Single-residue edits to a minibinder against an NTP pyrophosphohydrolase-like domain

The target was an NTP pyrophosphohydrolase-like domain from unclassified Caudoviricetes.

Target sequence: MAKLNYPRVVDWAMHRRILDESTAQSQMLKGTEEHGEMATAILNGDRDELIDAVGDQLVVAIIQCAQLGYTDELEEWLDVPSYSFYKESEGALLFYKQRLSEALLVTVQQGNVAASLARSRCARGDFDNLFDHLFRLCYVFGVSPHQALDSVYDIISKRDGVMRNGVWVKVGDL

Starting binder sequence: MSEDEAKLEKLKADLRKAVSFLKDNPDVKEDLKEFEKALDEAKSVEEAFGAQKDFAKKVLERFQ

In silico complex, binder last:
Amino acid sequence: MAKLNYPRVVDWAMHRRILDESTAQSQMLKGTEEHGEMATAILNGDRDELIDAVGDQLVVAIIQCAQLGYTDELEEWLDVPSYSFYKESEGALLFYKQRLSEALLVTVQQGNVAASLARSRCARGDFDNLFDHLFRLCYVFGVSPHQALDSVYDIISKRDGVMRNGVWVKVGDL
Amino acid sequence: MSEDEAKLEKLKADLRKAVSFLKDNPDVKEDLKEFEKALDEAKSVEEAFGAQKDFAKKVLERFQ
């Protein structure tokens, strides 16, 4: 049993007024940007950038869950399960396809979240699946979801404000 | 360009980036063409996400 340290992300977002001054819908654009960066990291074989992009997606999704009233569910959703996947030694093509499949499954769950948010429908199942597939992606690429979340939190907790692509965000508006 | 149009174009660029790890895969070449067309024709955030989800589901059938 390996639960992510999500409560400090929720506290951070609350203290920066992100929970009150933005919406899960507006966070969707940021989440999509980070998902695109994940794909670039995969394309380039850049492990450090993959860790960063996964961590950023986790932070965005945790914030969205808090904004939607799903904070109680995070206790279960962020308890990272054990997975069984093909090893490269068992077949290089199967291993490669497994990596591509898990990356695309994250993409599918992003789309499911976006669709539910656009229609103001309950997205609990969509977020459950998104977290699960982010963890699966971590496993097939040999990265730790705990490291991903913790390293991004360490960065954001020490900075005053951030720039969002295409949007000026003041320090007090994070 | 209006602010809403700029946000949609930024989203489309990010959605194209999100599948870029497949750009040289010959098995999905036609799926990528269909995706690009669907994104070009998308007039809303919802349609753009729909196009990407449809692409991802179709390609997943080839891998599993």

All structures and outcomes here were computed, so every statement about binding is a prediction and none is a measurement.

Variant 1. When F63L was introduced into the starting design, predicted binding improved. Near the end of the binder's third helix, Phe63 had rested against target Leu100 and Leu104. Leu63 kept Leu100 and reached Ser101 in place of Leu104, while binder Leu22 gained contact with Leu100. A smaller aliphatic side chain may have fitted this leucine-rich surface more easily than the rigid ring. The variant became the incumbent, the best design so far and the basis for further edits.

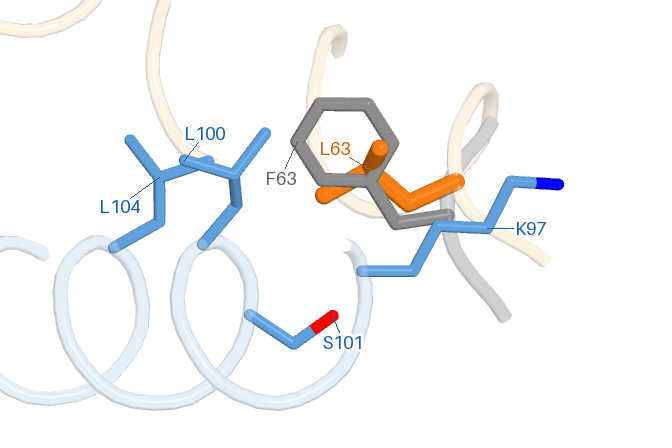
F63L beside target Lys97, Leu100, Ser101 and Leu104, with the old side chain in gray, the new one in orange and target residues in blue. These views use one predicted model apiece and draw its polar contacts as dashes; only those that persist from model to model count as bonds in the text.

Variant 2. After F49Y, the binder was predicted to bind much as before. Phe49, in the third helix, lay against target Met28, Thr32 and Ala114. Tyrosine preserved these contacts and added hydrogen bonds to Thr32 and the backbone of Met28, but binder Ala18 lost contact with target His35. The new bonds may only have repaid the cost of taking a hydroxyl out of water. Phe49 was retained.

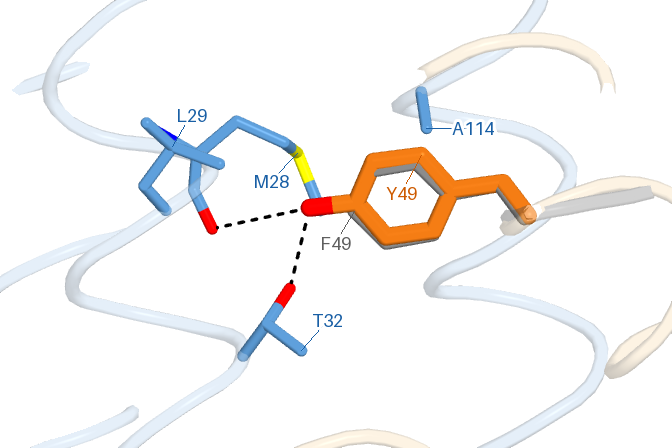
F49Y with target Met28, Leu29, Thr32 and Ala114.

Variant 3. For L63K, predicted affinity was sharply down. Leu63 had sat against target Leu100 and Ser101, whereas lysine merely grazed Ser101, and binder Lys53 also lost contact with target Val108. A charged side chain was probably a poor replacement for the nonpolar cover over Leu100. The incumbent kept Leu63.

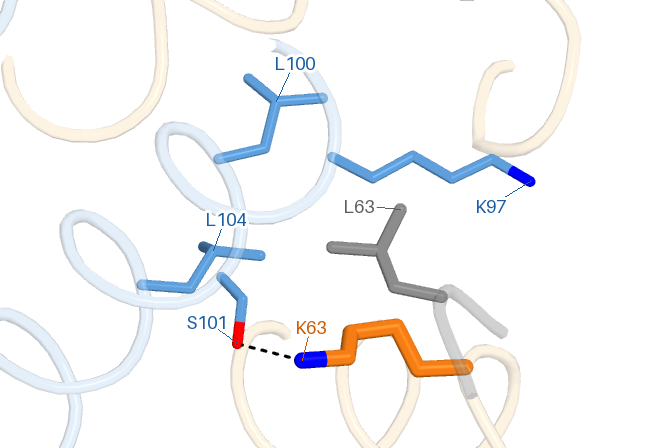
L63K with target Lys97, Leu100, Ser101 and Leu104.

Variant 4. Checked in silico, V59A looked like an improvement in binding. Both valine and alanine touched target Leu104 from the third helix. Binder Leu22 lost contact with target Leu100, and binder Leu63 with target Ser101, so the contacts did not explain the gain. Alanine favors helices more than the beta-branched valine does and takes up less room, either of which could have helped. The F63L/V59A design became the incumbent.

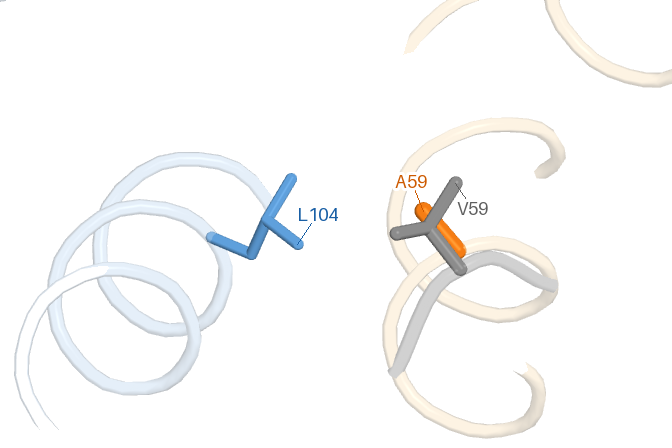
V59A with target Leu104.

Variant 5. F49Y was assessed again, now alongside Ala59, and the variant was predicted to bind about as strongly as the incumbent. Tyrosine again kept the phenylalanine's contacts with target Met28, Thr32 and Ala114 and formed hydrogen bonds to Thr32 and the Met28 backbone. Binder Ala18 again parted from target His35. The hydroxyl offered no net advantage in either background, and Phe49 stayed.

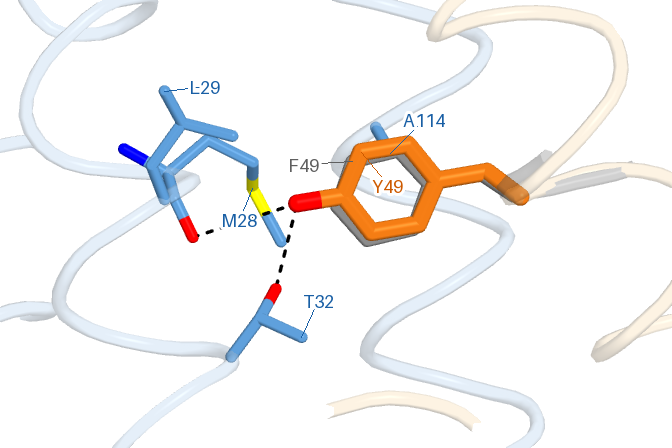
F49Y in the Ala59 background, with target Met28, Leu29, Thr32 and Ala114.

Variant 6. Introducing D27E left predicted binding essentially unchanged. Asp27, in a binder loop, had made no lasting contact with the target. The longer glutamate reached target Lys97 and formed a salt bridge, but the bridge between binder Lys17 and target Glu37 disappeared. One ion pair appeared to have been traded for another, and the edit was not kept.

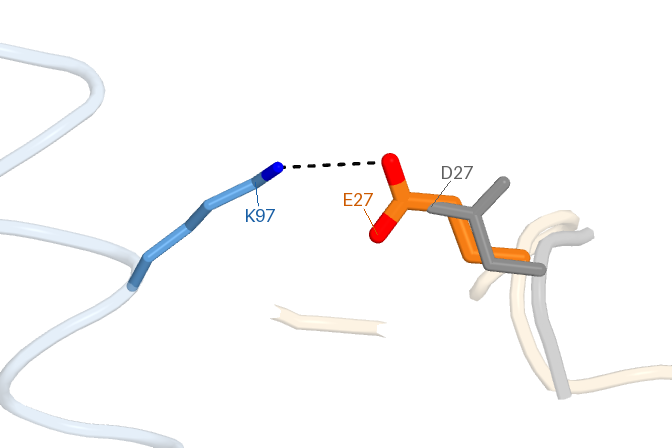
D27E with target Lys97.

Variant 7. After K17R, the modelled binder held the target about as tightly as before. Lys17, in the first helix, had touched target Gly36 and formed a salt bridge with Glu37. Arginine lay against both residues without that bridge, instead donating hydrogen bonds to Thr40 and the Gly36 backbone. The two sets of polar contacts seemed to be of similar value. Lys17 was retained.

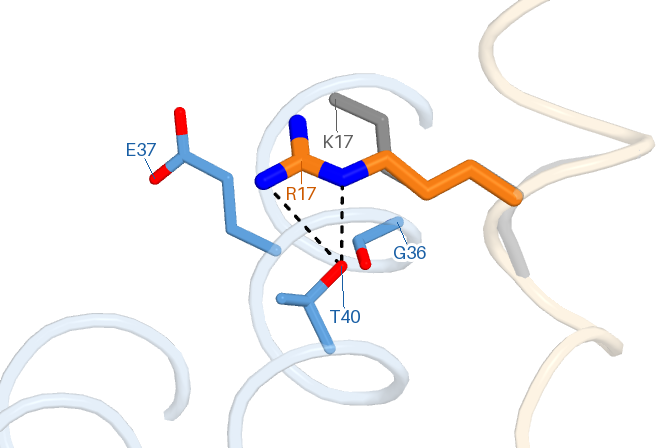
K17R with target Gly36, Glu37 and Thr40.

Variant 8. With L15R, predicted affinity was down. Leu15, in the first helix, had rested on target Thr32. Arginine kept that contact and formed hydrogen bonds to His35, Gln110 and the Thr32 backbone. Elsewhere, binder Leu22 regained target Leu100, binder Gln52 bonded to the backbone of target Thr107, and binder Asp14 no longer sat close to the like-charged target Glu33. Against this, binder Ala18 and Lys53 lost target His35 and Gly111, respectively. The cost of partly burying a large charged group may have outweighed the new bonds. Leu15 stayed.

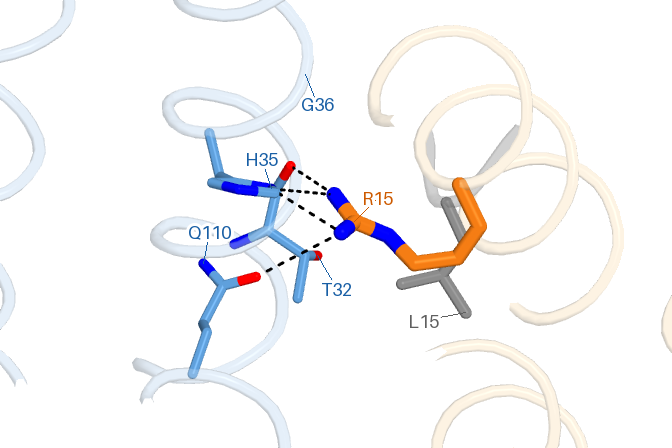
L15R with target Thr32, His35, Gly36 and Gln110.

Variant 9. In silico, A59S looked like a step down in binding. Serine touched target Leu104 just as alanine had, so the contacts alone gave no explanation. A leucine side chain offers a hydroxyl no hydrogen-bond partner, and serine is less favorable in a helix. Together with the valine result, this suggested a preference for a small, nonpolar, helix-forming residue. Ala59 was retained.

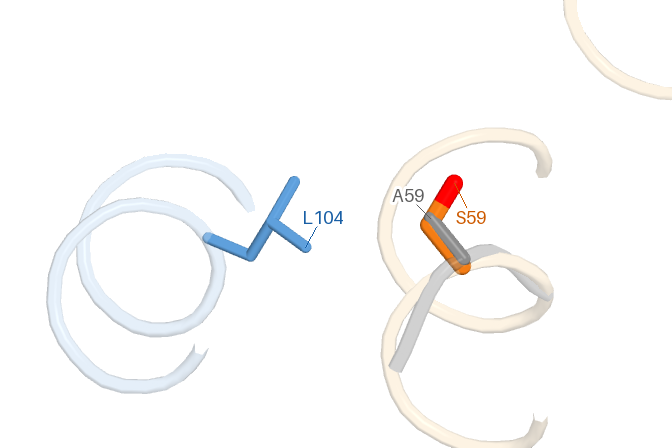
A59S with target Leu104.

Variant 10. The A56K variant was predicted to bind far less strongly than the incumbent. Ala56, in the third helix, had sat directly against target Thr107. With lysine there, the binder could not be placed reliably on the target, so no new contacts could be assigned. A long, charged side chain plausibly did not fit where a methyl group had been. The edit was discarded.

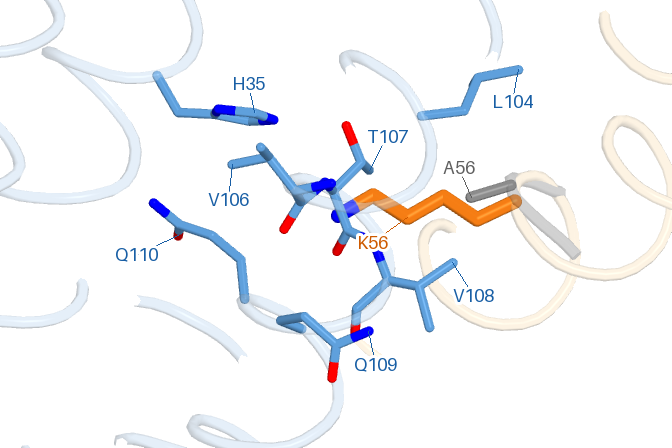
A56K laid onto the earlier design's pose, with nearby target residues including His35, Leu104, Thr107 and Val108.

Variant 11. When L60E was introduced, predicted binding weakened. From the third helix, Leu60 had spanned target Ser101, Leu104 and Leu105. Glutamate still met both leucines but lost Ser101, and binder Ala18 lost target His35. The carboxylate gained no charged partner and was probably ill suited to this largely nonpolar patch. The incumbent kept Leu60.

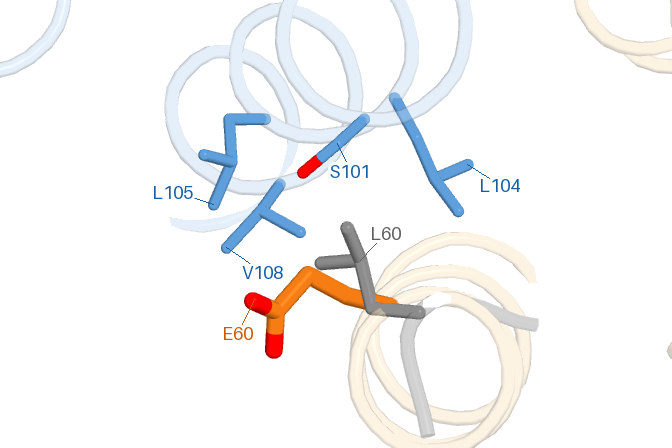
L60E with target Ser101, Leu104, Leu105 and Val108.

Variant 12. After S20T, binding was expected to be about the same. Ser20, in the loop following the first helix, had only brushed target Ala39 and Leu43. Threonine, with its extra methyl group, made fuller contact with both, while binder Ala18 lost target His35. Any benefit from the added packing was apparently small or offset, and Ser20 stayed.

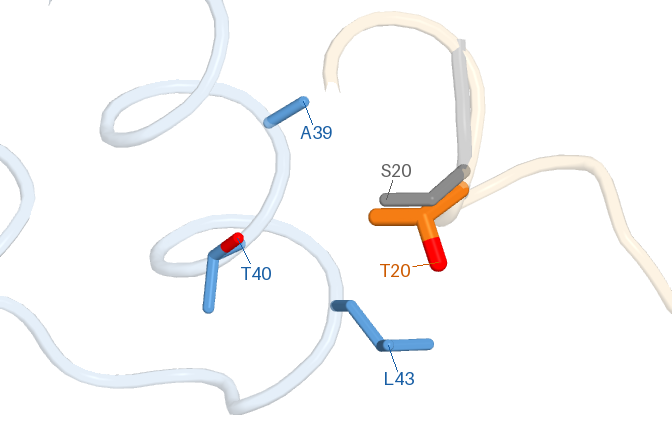
S20T with target Ala39, Thr40 and Leu43.

Variant 13. For L60K, computed affinity fell steeply. Of the leucine's partners, target Ser101, Leu104 and Leu105, lysine kept only Leu105. The disturbance spread, with binder Ala18, Phe21 and Lys57 losing target His35, Leu104 and Val108, respectively. Since both charges had fared worse than leucine, the position appeared to need a hydrophobic side chain. Leu60 was again retained.

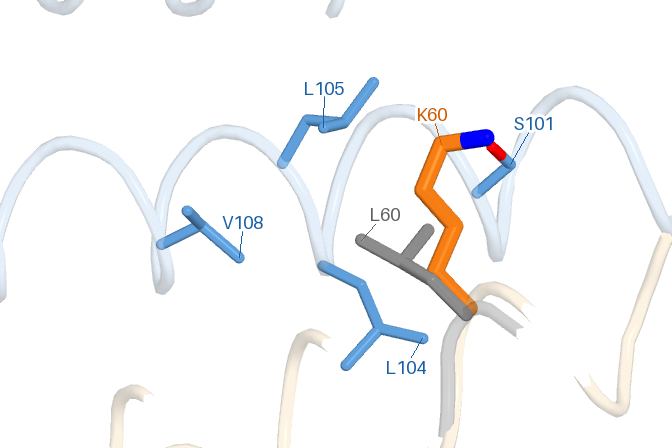
L60K with target Ser101, Leu104, Leu105 and Val108.

Variant 14. Checked computationally, K57L looked like a gain in binding. Lys57, in the third helix, had leaned on target Val108, and leucine had the same partner. The likely difference was the nature of the contact: a branched hydrocarbon could cover valine without bringing a charge close to it. The edit was carried forward, making F63L/V59A/K57L the incumbent.

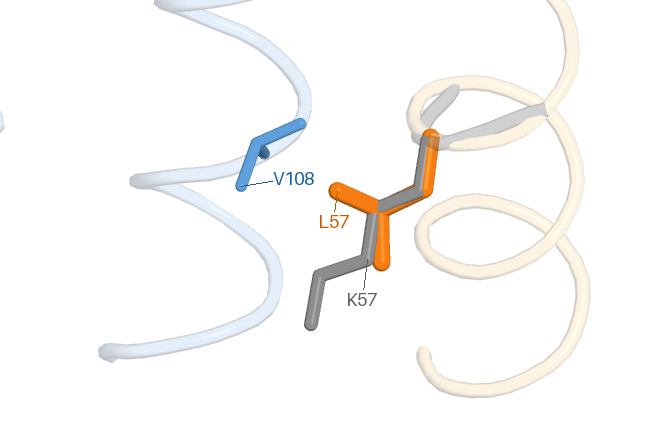
K57L with target Val108.

Variant 15. On assessment, the A56M variant was predicted to bind much more weakly than the incumbent. Methionine kept the alanine's contact with target Thr107 and also reached Leu104. In the first helix, however, binder Asp14 drew away from target Thr32 and Glu33, and binder Ala18 lost target His35. The larger side chain may have wedged the proteins apart. Because uncharged methionine and charged lysine both fared badly, size was the likelier constraint. Ala56 stayed.

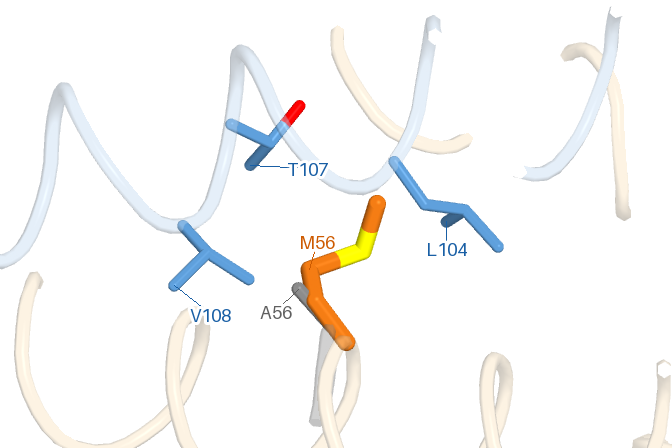
A56M with target Leu104, Thr107 and Val108.

Variant 16. Introducing V19T made essentially no difference to predicted binding. Val19, at the end of the first helix, had only skimmed target Ala39 and Thr107, and the similarly shaped but more polar threonine made no persistent contact. Those marginal contacts probably contributed little. The edit was not kept.

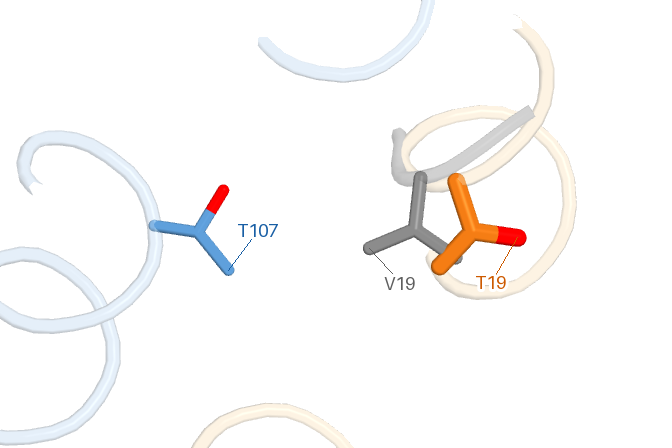
V19T with target Thr107.

The best design overall was F63L/V59A/K57L, with all three edits in the third helix. It was predicted to bind far better than the starting design, and its interface was modelled with confidence.

Final binder sequence: MSEDEAKLEKLKADLRKAVSFLKDNPDVKEDLKEFEKALDEAKSVEEAFGAQKDFALKALERLQ

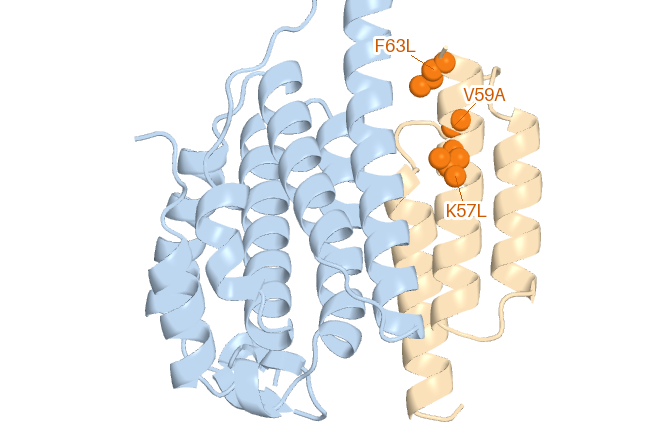
The final complex, with the target in pale blue, the binder in pale orange and the side chains changed by K57L, V59A and F63L as orange spheres.

Overall, the predictions favored nonpolar side chains of well-matched size along the target helix bearing Leu100, Leu104, Leu105, Thr107 and Val108. On the binder, this meant leucine at positions 57, 60 and 63 and alanine at 56 and 59, where the helices appeared to approach closely. Leucine was also preferred to arginine at position 15, against target Thr32, and either phenylalanine or tyrosine served at 49, against target Met28 and Ala114.

Binder Phe21 made broad contact with target Ala39, Ile42, Leu43, Leu100, Ala103 and Leu104, and binder Glu46 and Lys53 formed polar links to target Arg119 and Asn112, respectively. These three positions were never edited, so their value was inferred from the structures alone.

The predictions disfavored charge at binder positions 15, 57, 60 and 63, bulk at 56, and a hydroxyl or branched side chain at 59. Conservative edits at 17, 19, 20 and 27 were tolerated without benefit, and no variant that added hydrogen bonds or a salt bridge improved predicted binding.